Changes to a minibinder against a HEPN domain protein

The target is a HEPN domain-containing protein from Synechococcales, possibly a single domain of it: MPPSEDAALLMQIVERHLKGMALTMHPDYPDEDWGFSAQQAVEELLKALIVLGDERPPLTHELRPLAAMARQLLSDDLLNLQVYAVEARYRPGPFPLPTSREALRREIEAFQAQVGQQLAAQQRLEQDETA

The starting design is an 81-residue minibinder: MSLEEAADLFEELDEELRALINGDDDAEMSPEDLLAAIEEVADEVEEVVDGDPFNPELYRIYHDIDDLLEVVEKLIEARRR

Predicted starting complex, target first:
């Protein structure tokens, strides 16, 4: 499959997480559940960048190795979402978010827009190659 | 192996792990036996994940199973102290 088609599948998953995060902004919703969705969105965005570079994403959920492979700089706030991938699912809390849900959403949506631009550019290249 | 089979295996392993973590006296497996079972399932799913075409849902299930390894390894280490 072309790189843009693989990346598009990952971006659909990102959109699902972002939609769920938008619906659960109230602080009574658990930080651990909200943080998990946020971590997953960042992970899938990094994997989309890797796939757009025509590489197979590594079988890992760790944000730092994925960011290095994607050549993507992430804020400390996004990197600190890592705890929600595993530890927060199996240990008692609290696991307070590294910053506000509003700030995290803004950062992740900006990253989504950046990846979306790269996806569109890759789609144009693939169309030109079939001409 | 199908996506449903992989998800079912994950849920079975996760339930056993939670029984061990909670100190449930009716946990059926030792941590070491659970580790071996998780390793076997992870190897089976990895073979499917490495296939073509790309399947993000299988990648996610593989990561969930691999996460269990991390948790069980920490549980084993903690009990040796």
């Amino acid at each position: 499959m072309p790189p843009s088609e693989d990346a598009a599948l990952l971006m659909q998953i990102v959109e699902r997480h972002l939609k769920g995060m938008a619906l659960t902004m109230h602080p009574d919703y658990p930080d651990e559940d909200w943080g998990f969705s946020a971590q997953q969105a960042v992970e899938e965005l990094l994997k989309a960048l890797i796939v757009l570079g025509d590489e197979r994403p590594p079988l890992t959920h760790e944000l730092r190795p994925l960011a290095a492979m994607a050549r993507q700089l992430l804020s400390d706030d996004l990197l600190n979402l890592q705890v929600y991938a595993v530890e927060a699912r199996y240990r008692p809390g609290p696991f307070p978010l590294p910053t506000s849900r509003e700030a995290l959403r803004r950062e992740i949506e900006a990253f989504q827009a950046q990846v979306g631009q790269q996806l569109a550019a890759q789609q144009r290249l693939e169309q030109d190659e079939t001409a | 192996m199908s996506l449903e089979e992989a998800a079912d295996l994950f849920e079975e392993l996760d339930e056993e792990l939670r029984a061990l973590i909670n100190g449930d006296d009716d946990a059926e497996m030792s941590p070491e036996d659970l580790l071996a079972a998780i390793e076997e399932v992870a190897d089976e799913v990895e073979e499917v994940v490495d296939g073509d075409p790309f399947n993000p849902e299988l990648y996610r299930i593989y990561h969930d199973i691999d996460d269990l390894l991390e948790v069980v390894e920490k549980l084993i280490e903690a009990r040796r102290r």

In the starting complex, binder helix 1 and the later turns of helix 3 gather around target R89 and Y90. Helices 2 and 3 meet a target loop running from R56 to H61, with L59 in its middle. The start of helix 3 and the loop before it rest against target D6, L9, L10 and I13. All structures and outcomes here are computed predictions, not assay measurements. Each mutant is made from the best design so far, called the baseline, and compared with it.

The first mutant is H63N, and relative to the baseline its predicted binding improves. On binder helix 3, H63 lies against target L59 and T60 and hydrogen bonds to K47 and the T60 backbone. The smaller asparagine gives up those bonds and settles against target H61, while binder Y59 gains packing against target R56. A compact polar side chain may let the helix sit more comfortably along this loop. H63N enters the baseline.

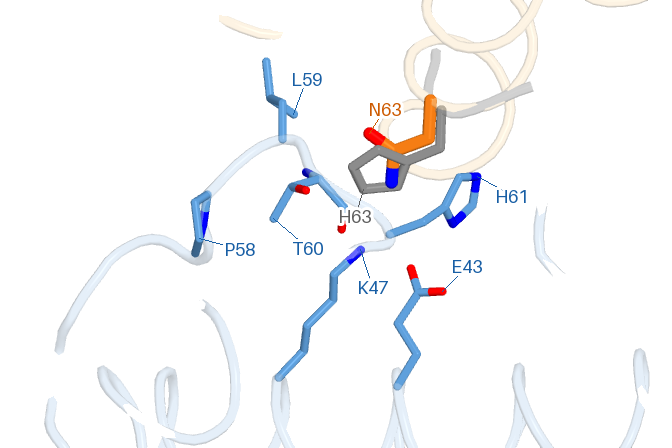
H63N beside target K47, L59, T60 and H61, with the old side chain in gray, the new one in orange and target residues in blue. Here and below, any dashes link polar atoms that lie close in one sampled model; the text follows the consensus of the predictions, so the two can differ.

Mutant R60L behaves in the prediction as a severely compromised binder. Binder R60, on helix 3, hydrogen bonds to target Q40, and with leucine there the binder has no reliable placement. Leucine cannot make a side-chain hydrogen bond, so it probably leaves a polar part of the target without a partner.

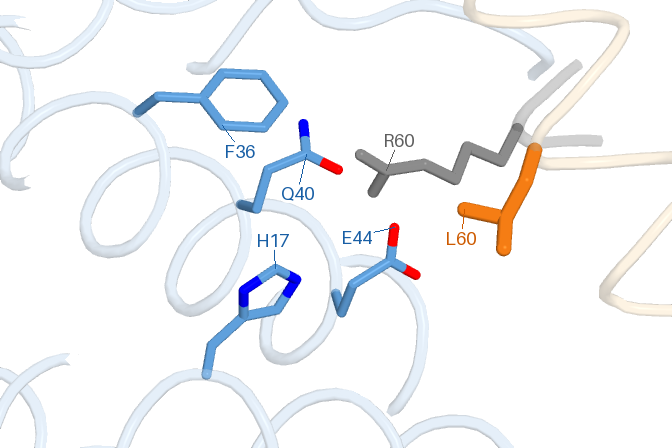
R60L with target H17, F36, Q40 and E44.

Modeling suggests that D14E greatly hinders recognition of the target. D14, on binder helix 1, hydrogen bonds to target Y90. Glutamate keeps the charge and adds just one methylene, yet no dependable complex emerges. The bond to the tyrosine seems to need the carboxylate at the shorter reach of aspartate.

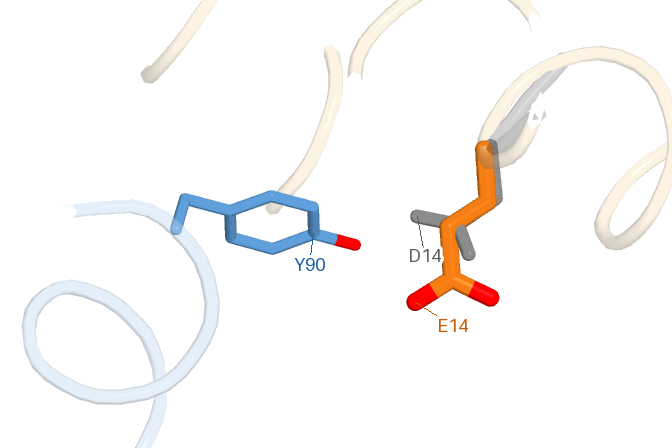
D14E laid onto the baseline's pose, next to target Y90.

Owing to L68K, the predicted complex weakens sharply. Binder L68 presses against target Y90 from helix 3, and the mutant's position on the target is uncertain. Lysine replaces a branched hydrophobic surface with a flexible, charged chain, which is likely costly to bury beside the ring.

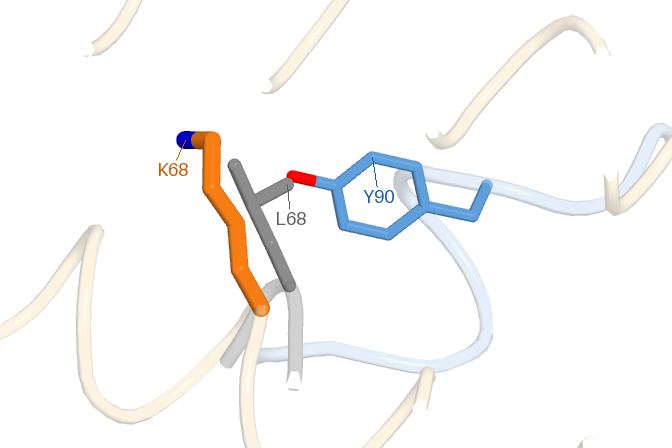
L68K and target Y90.

When I21V+D52E+P56A is modeled, the complex is destabilized. In the baseline, binder I21 touches target Y90, loop residue D52 has a backbone hydrogen bond with target R56, and P56 sits on target L9, L10 and I13. Valine and alanine each offer less nonpolar surface, which could loosen two separate patches. The mutant's contacts cannot be read with confidence, however, and the loss cannot be assigned to any one change.

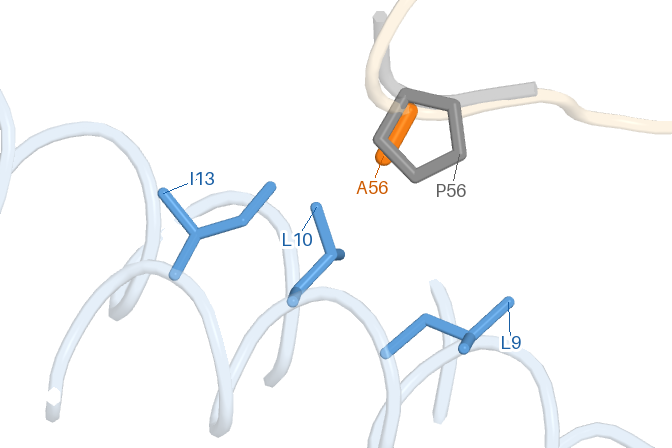
P56A with target L9, L10 and I13.

The Y62P mutant is likely to bind the target far less avidly than the baseline. Binder Y62 leans on target L59 from within helix 3. Proline removes the aromatic ring and also lacks the backbone amide hydrogen that a helix needs, so lost packing, a distorted helix or both could explain why no clear binding mode appears.

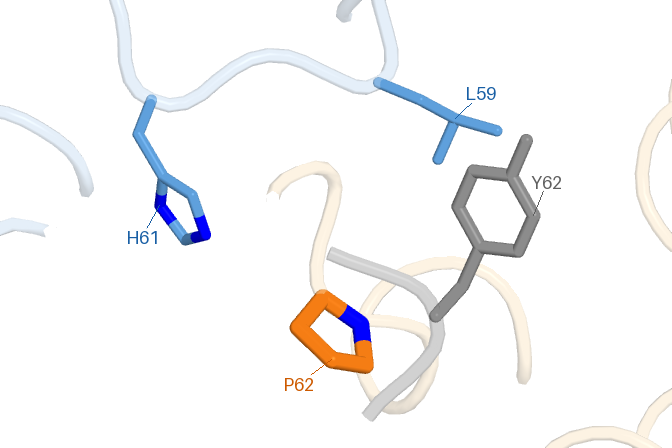
Y62P near target L59 and H61.

For F54L, predicted binding deteriorates markedly relative to the baseline. From the binder loop before helix 3, F54 reaches target D6 and L10 on a helix and P57 on a loop. Leucine is also hydrophobic, but the mutant does not dock convincingly. Its smaller side chain may be unable to span those two pieces of the target as the flat ring does.

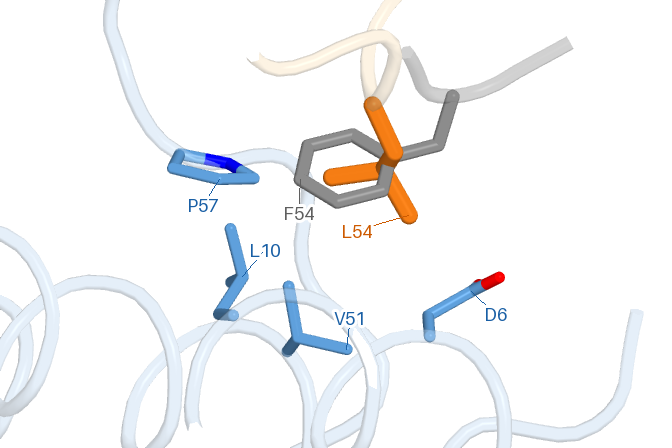
F54L among target D6, L10, V51 and P57.

Mutant D33A behaves computationally as a binder about equivalent to the baseline. Position 33, on binder helix 2, has no lasting contact with the target as either aspartate or alanine, which fits the lack of effect. The change is not kept, and the baseline still carries only H63N.

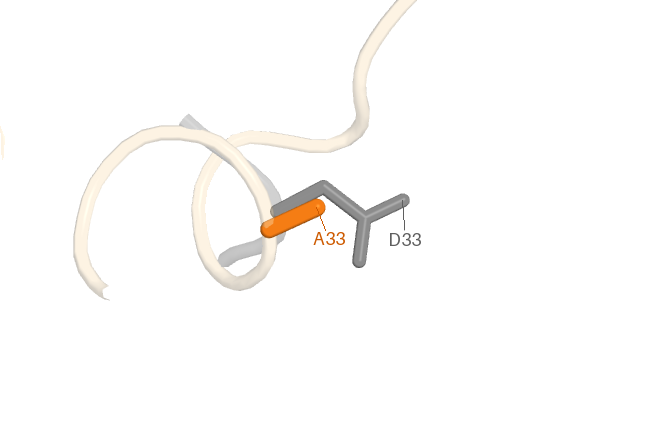
D33A, with no target residue close enough to be drawn.

Modeling suggests that N63D hinders recognition of the target. Like the asparagine, binder D63 rests against target H61, and it adds a salt bridge to K47 and a hydrogen bond to the T60 backbone. It also brings a negative charge close to target E43, and that repulsion may outweigh the new bonds. Histidine and aspartate both make polar links here that asparagine lacks, yet the small neutral amide fares better than either. N63 stays.

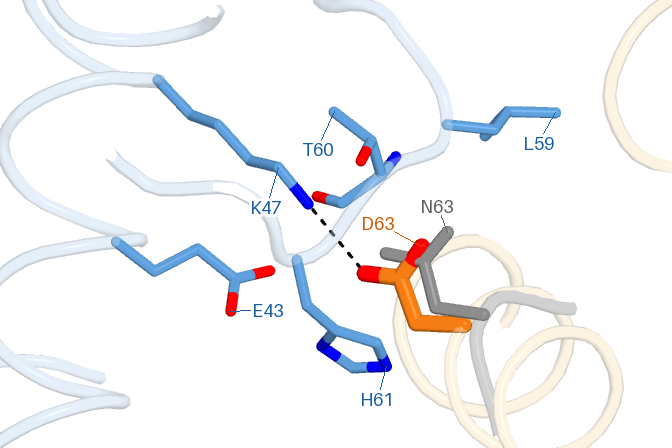
N63D with target E43, K47, T60 and H61.

With R18Y+F54Y+N63H, the computed complex weakens greatly. Binder R18 hydrogen bonds to the backbone of target R89 and lies along Y90, binder F54 covers target D6, L10 and P57, and binder N63 touches target H61. The mutant alters all three regions and has no trustworthy bound structure. Restoring H63 undoes an earlier gain, but this mutant cannot separate that cost from the effects of the two tyrosines.

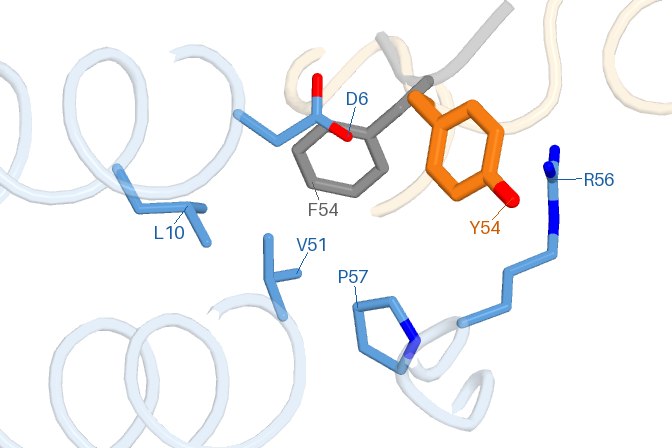
F54Y laid onto the baseline's pose, with target D6, L10, V51, R56 and P57.

When F54M is modeled, the complex is strongly destabilized. Methionine is long, nonpolar and adaptable, but the binder finds no settled position once its ring is gone from target D6, L10 and P57. Together with F54L, this suggests that hydrophobicity alone is insufficient and that the breadth and rigidity of phenylalanine matter.

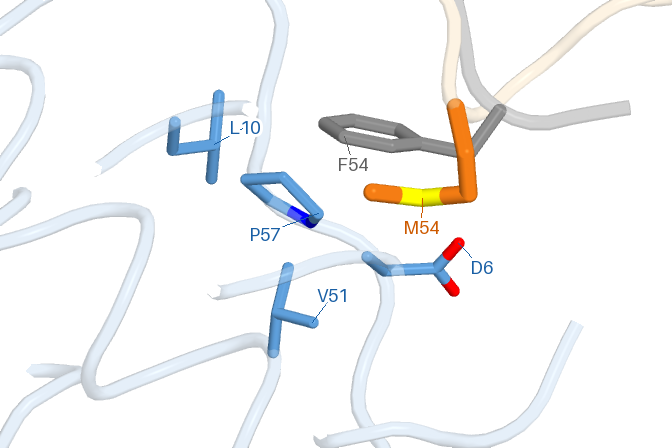
F54M facing target D6, L10, V51 and P57.

The V71T mutant is expected to bind much less avidly than the baseline. V71, on binder helix 3, is part of the nonpolar surface around target Y90. Threonine has nearly the same shape, with a hydroxyl in place of a methyl, and that is enough to leave the docking unresolved. As with L68K, polarity against the tyrosine ring appears to be the problem.

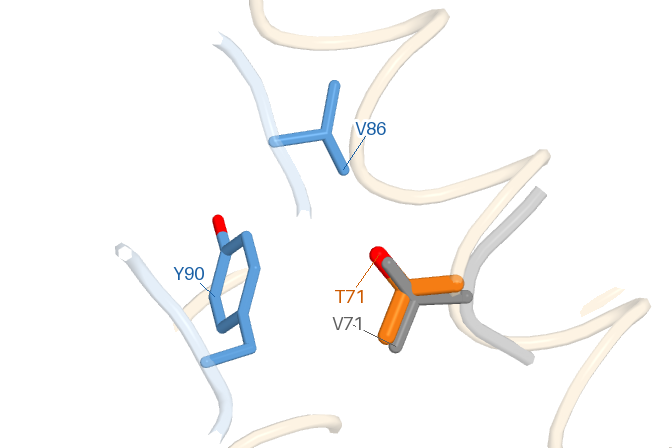
V71T beside target V86 and Y90.

For R18Y on its own, predicted binding deteriorates steeply from the baseline. The arginine on binder helix 1 does two jobs, bonding to the backbone of target R89 and flanking Y90. A rigid tyrosine probably cannot do both, and no firm complex is found. This change alone suffices for a large loss, so the earlier triple mutant containing it says little about F54Y.

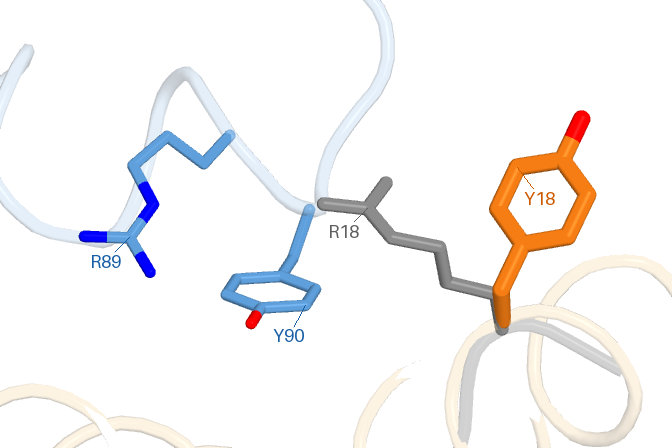
R18Y laid onto the baseline's pose, by target R89 and Y90.

Mutant I21V+F54K+R60H behaves in the prediction as a badly compromised binder. It shortens binder I21 beside target Y90, puts a charge where F54 meets target D6, L10 and P57, and replaces the arginine that bonds to target Q40. Its own contacts are uncertain. The single changes at position 54 make F54K a plausible cause, though none of these three is isolated.

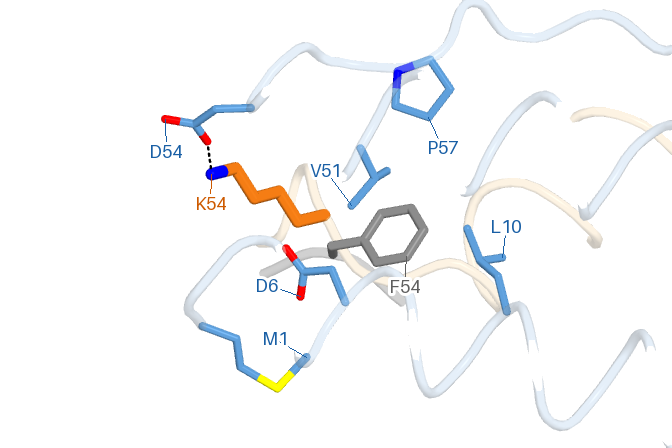
F54K with target D6, L10, V51 and P57.

Modeling suggests that R60N enhances recognition of the target. Binder position 60 trades arginine's hydrogen bond to target Q40 for one from asparagine to target E44. Unlike leucine, the amide keeps a polar link to this surface, so the position seems to need a well-placed hydrogen bond more than a positive charge. A shorter side chain may also lose less freedom on binding. The baseline becomes H63N+R60N.

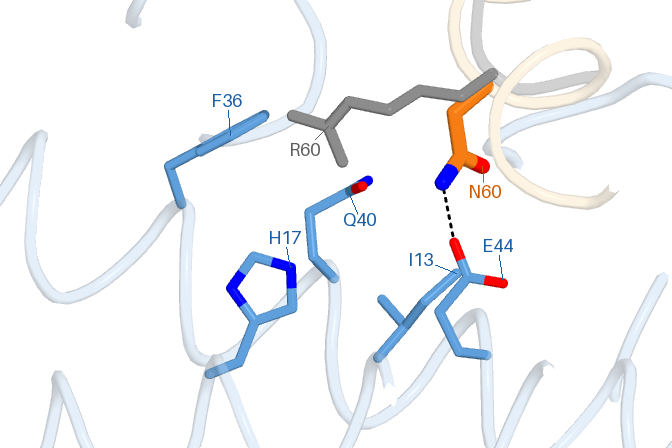
R60N with target I13, H17, F36, Q40 and E44.

Owing to E57D, the modeled complex weakens severely. E57, near the start of binder helix 3, forms a salt bridge with target R16. Aspartate carries the same charge but presumably falls short of the arginine, and the binder is no longer placed with confidence. This mirrors D14E, where it was lengthening an acid that proved costly.

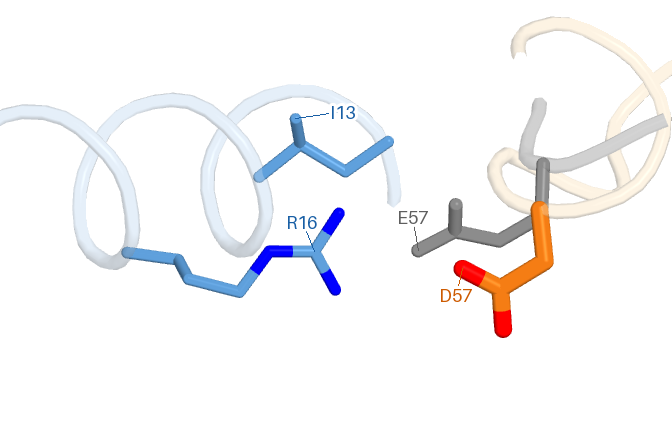
E57D near target I13 and R16.

When E28L is modeled, the complex is essentially unaffected. Position 28 lies in a binder loop, where neither glutamate nor leucine keeps in touch with the target. Even a large shift in chemistry makes little difference there, and the change is not carried forward.

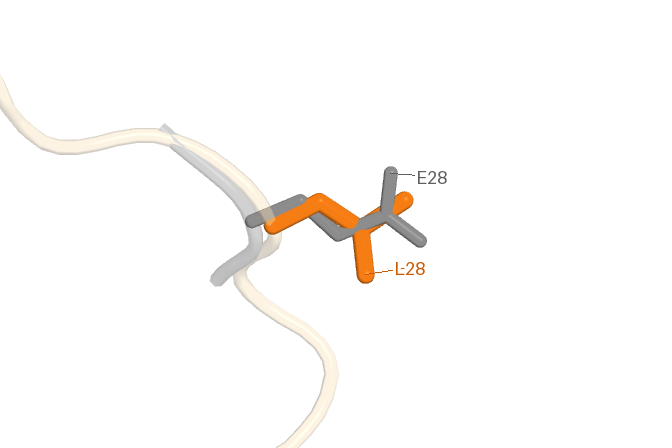
E28L, with no target residue near enough to show.

The Y59D+I65V+K74E mutant is predicted to bind far more avidly than the baseline. All three changes lie on binder helix 3. Y59 hydrogen bonds to target R56 and lies over P57 and L59, whereas D59 forms a salt bridge with R56 and still touches L59. Binder K74 has no steady partner on the target, while E74 pairs with target R91. Position 65 makes no consistent target contact before or after. Elsewhere, binder F54 gains packing against target V51, and binder V49 loses its backbone hydrogen bond with target R56. Matching two target arginines with acids is a plausible source of the gain, but the share of each change is unknown. All three join the baseline.

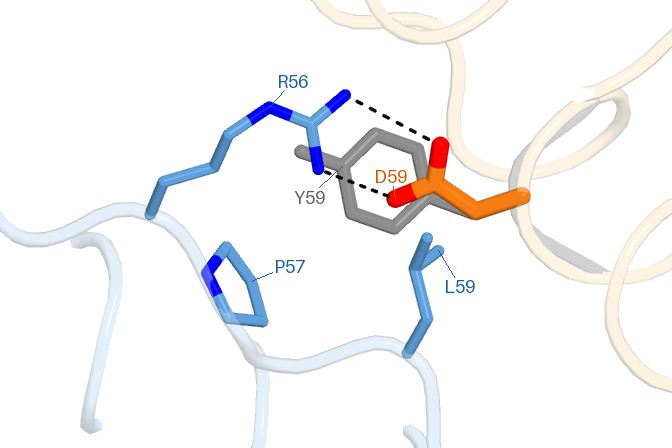
Y59D with target R56, P57 and L59.

For F10V+L17I+P56S, predicted binding deteriorates greatly relative to the baseline. On binder helix 1, F10 only grazes target R89 and Y90, while L17 rests against Y90. Binder P56 covers target L9, L10 and I13. Beta-branched side chains could reshape the helix 1 surface, and serine puts a hydroxyl on a hydrophobic patch. With no credible bound structure and three changes at once, the cause remains open, and none is kept.

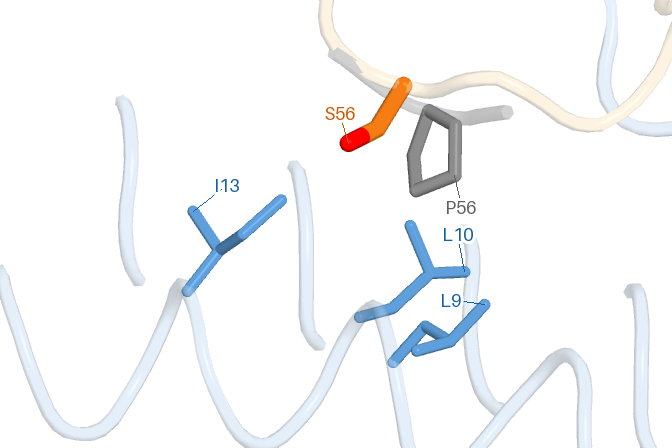
P56S beside target L9, L10 and I13.

The best design overall carries Y59D+R60N+N63 in place of H63, along with I65V+K74E. Its interface is confidently modeled, and it is predicted to bind far better than the starting design. Its sequence is: MSLEEAADLFEELDEELRALINGDDDAEMSPEDLLAAIEEVADEVEEVVDGDPFNPELDNIYNDVDDLLEVVEELIEARRR

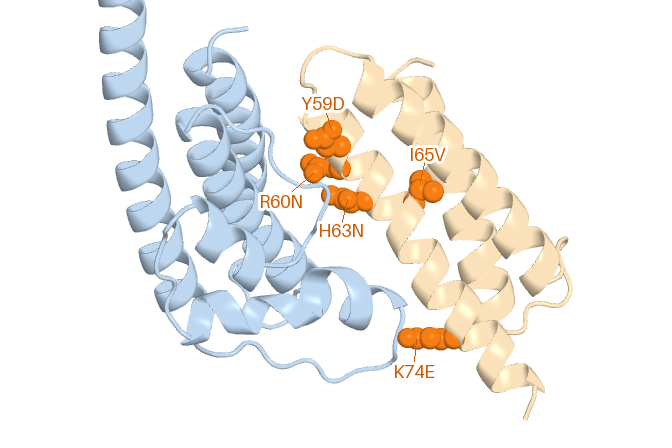
The whole final complex, with the target in pale blue, the binder in pale orange and side chains that differ from the start as orange spheres.

The predictions favor a binder that encloses target Y90 closely, with nonpolar L17, I21, L68 and V71 against it, D14 supplying a hydrogen bond, and R18 reaching the backbone of target R89. Nearby, binder D64 pairs with target R89, and binder D67 bonds to target H61 and touches V86. A second anchor uses binder F54 against target D6, L10, V51 and P57, binder P56 on target L9, L10 and I13, and the full length of E57 to reach target R16. Between these regions, binder V49 and Y62 lie against target L59.

Along helix 3, the predictions favor small neutral amides at 60 and 63, facing target E44 and the L59 to H61 loop respectively. They also favor acids at 59 and 74, opposite target R56 and R91, although these were modeled only together and with I65V. They disfavor polar side chains at 68 or 71, leucine or methionine at 54, leucine at 60, an acid at 63, tyrosine at 18, proline at 62, and exchanging aspartate and glutamate at 14 or 57. Binder positions 28 and 33, outside the interface, tolerate the changes tried with no predicted gain.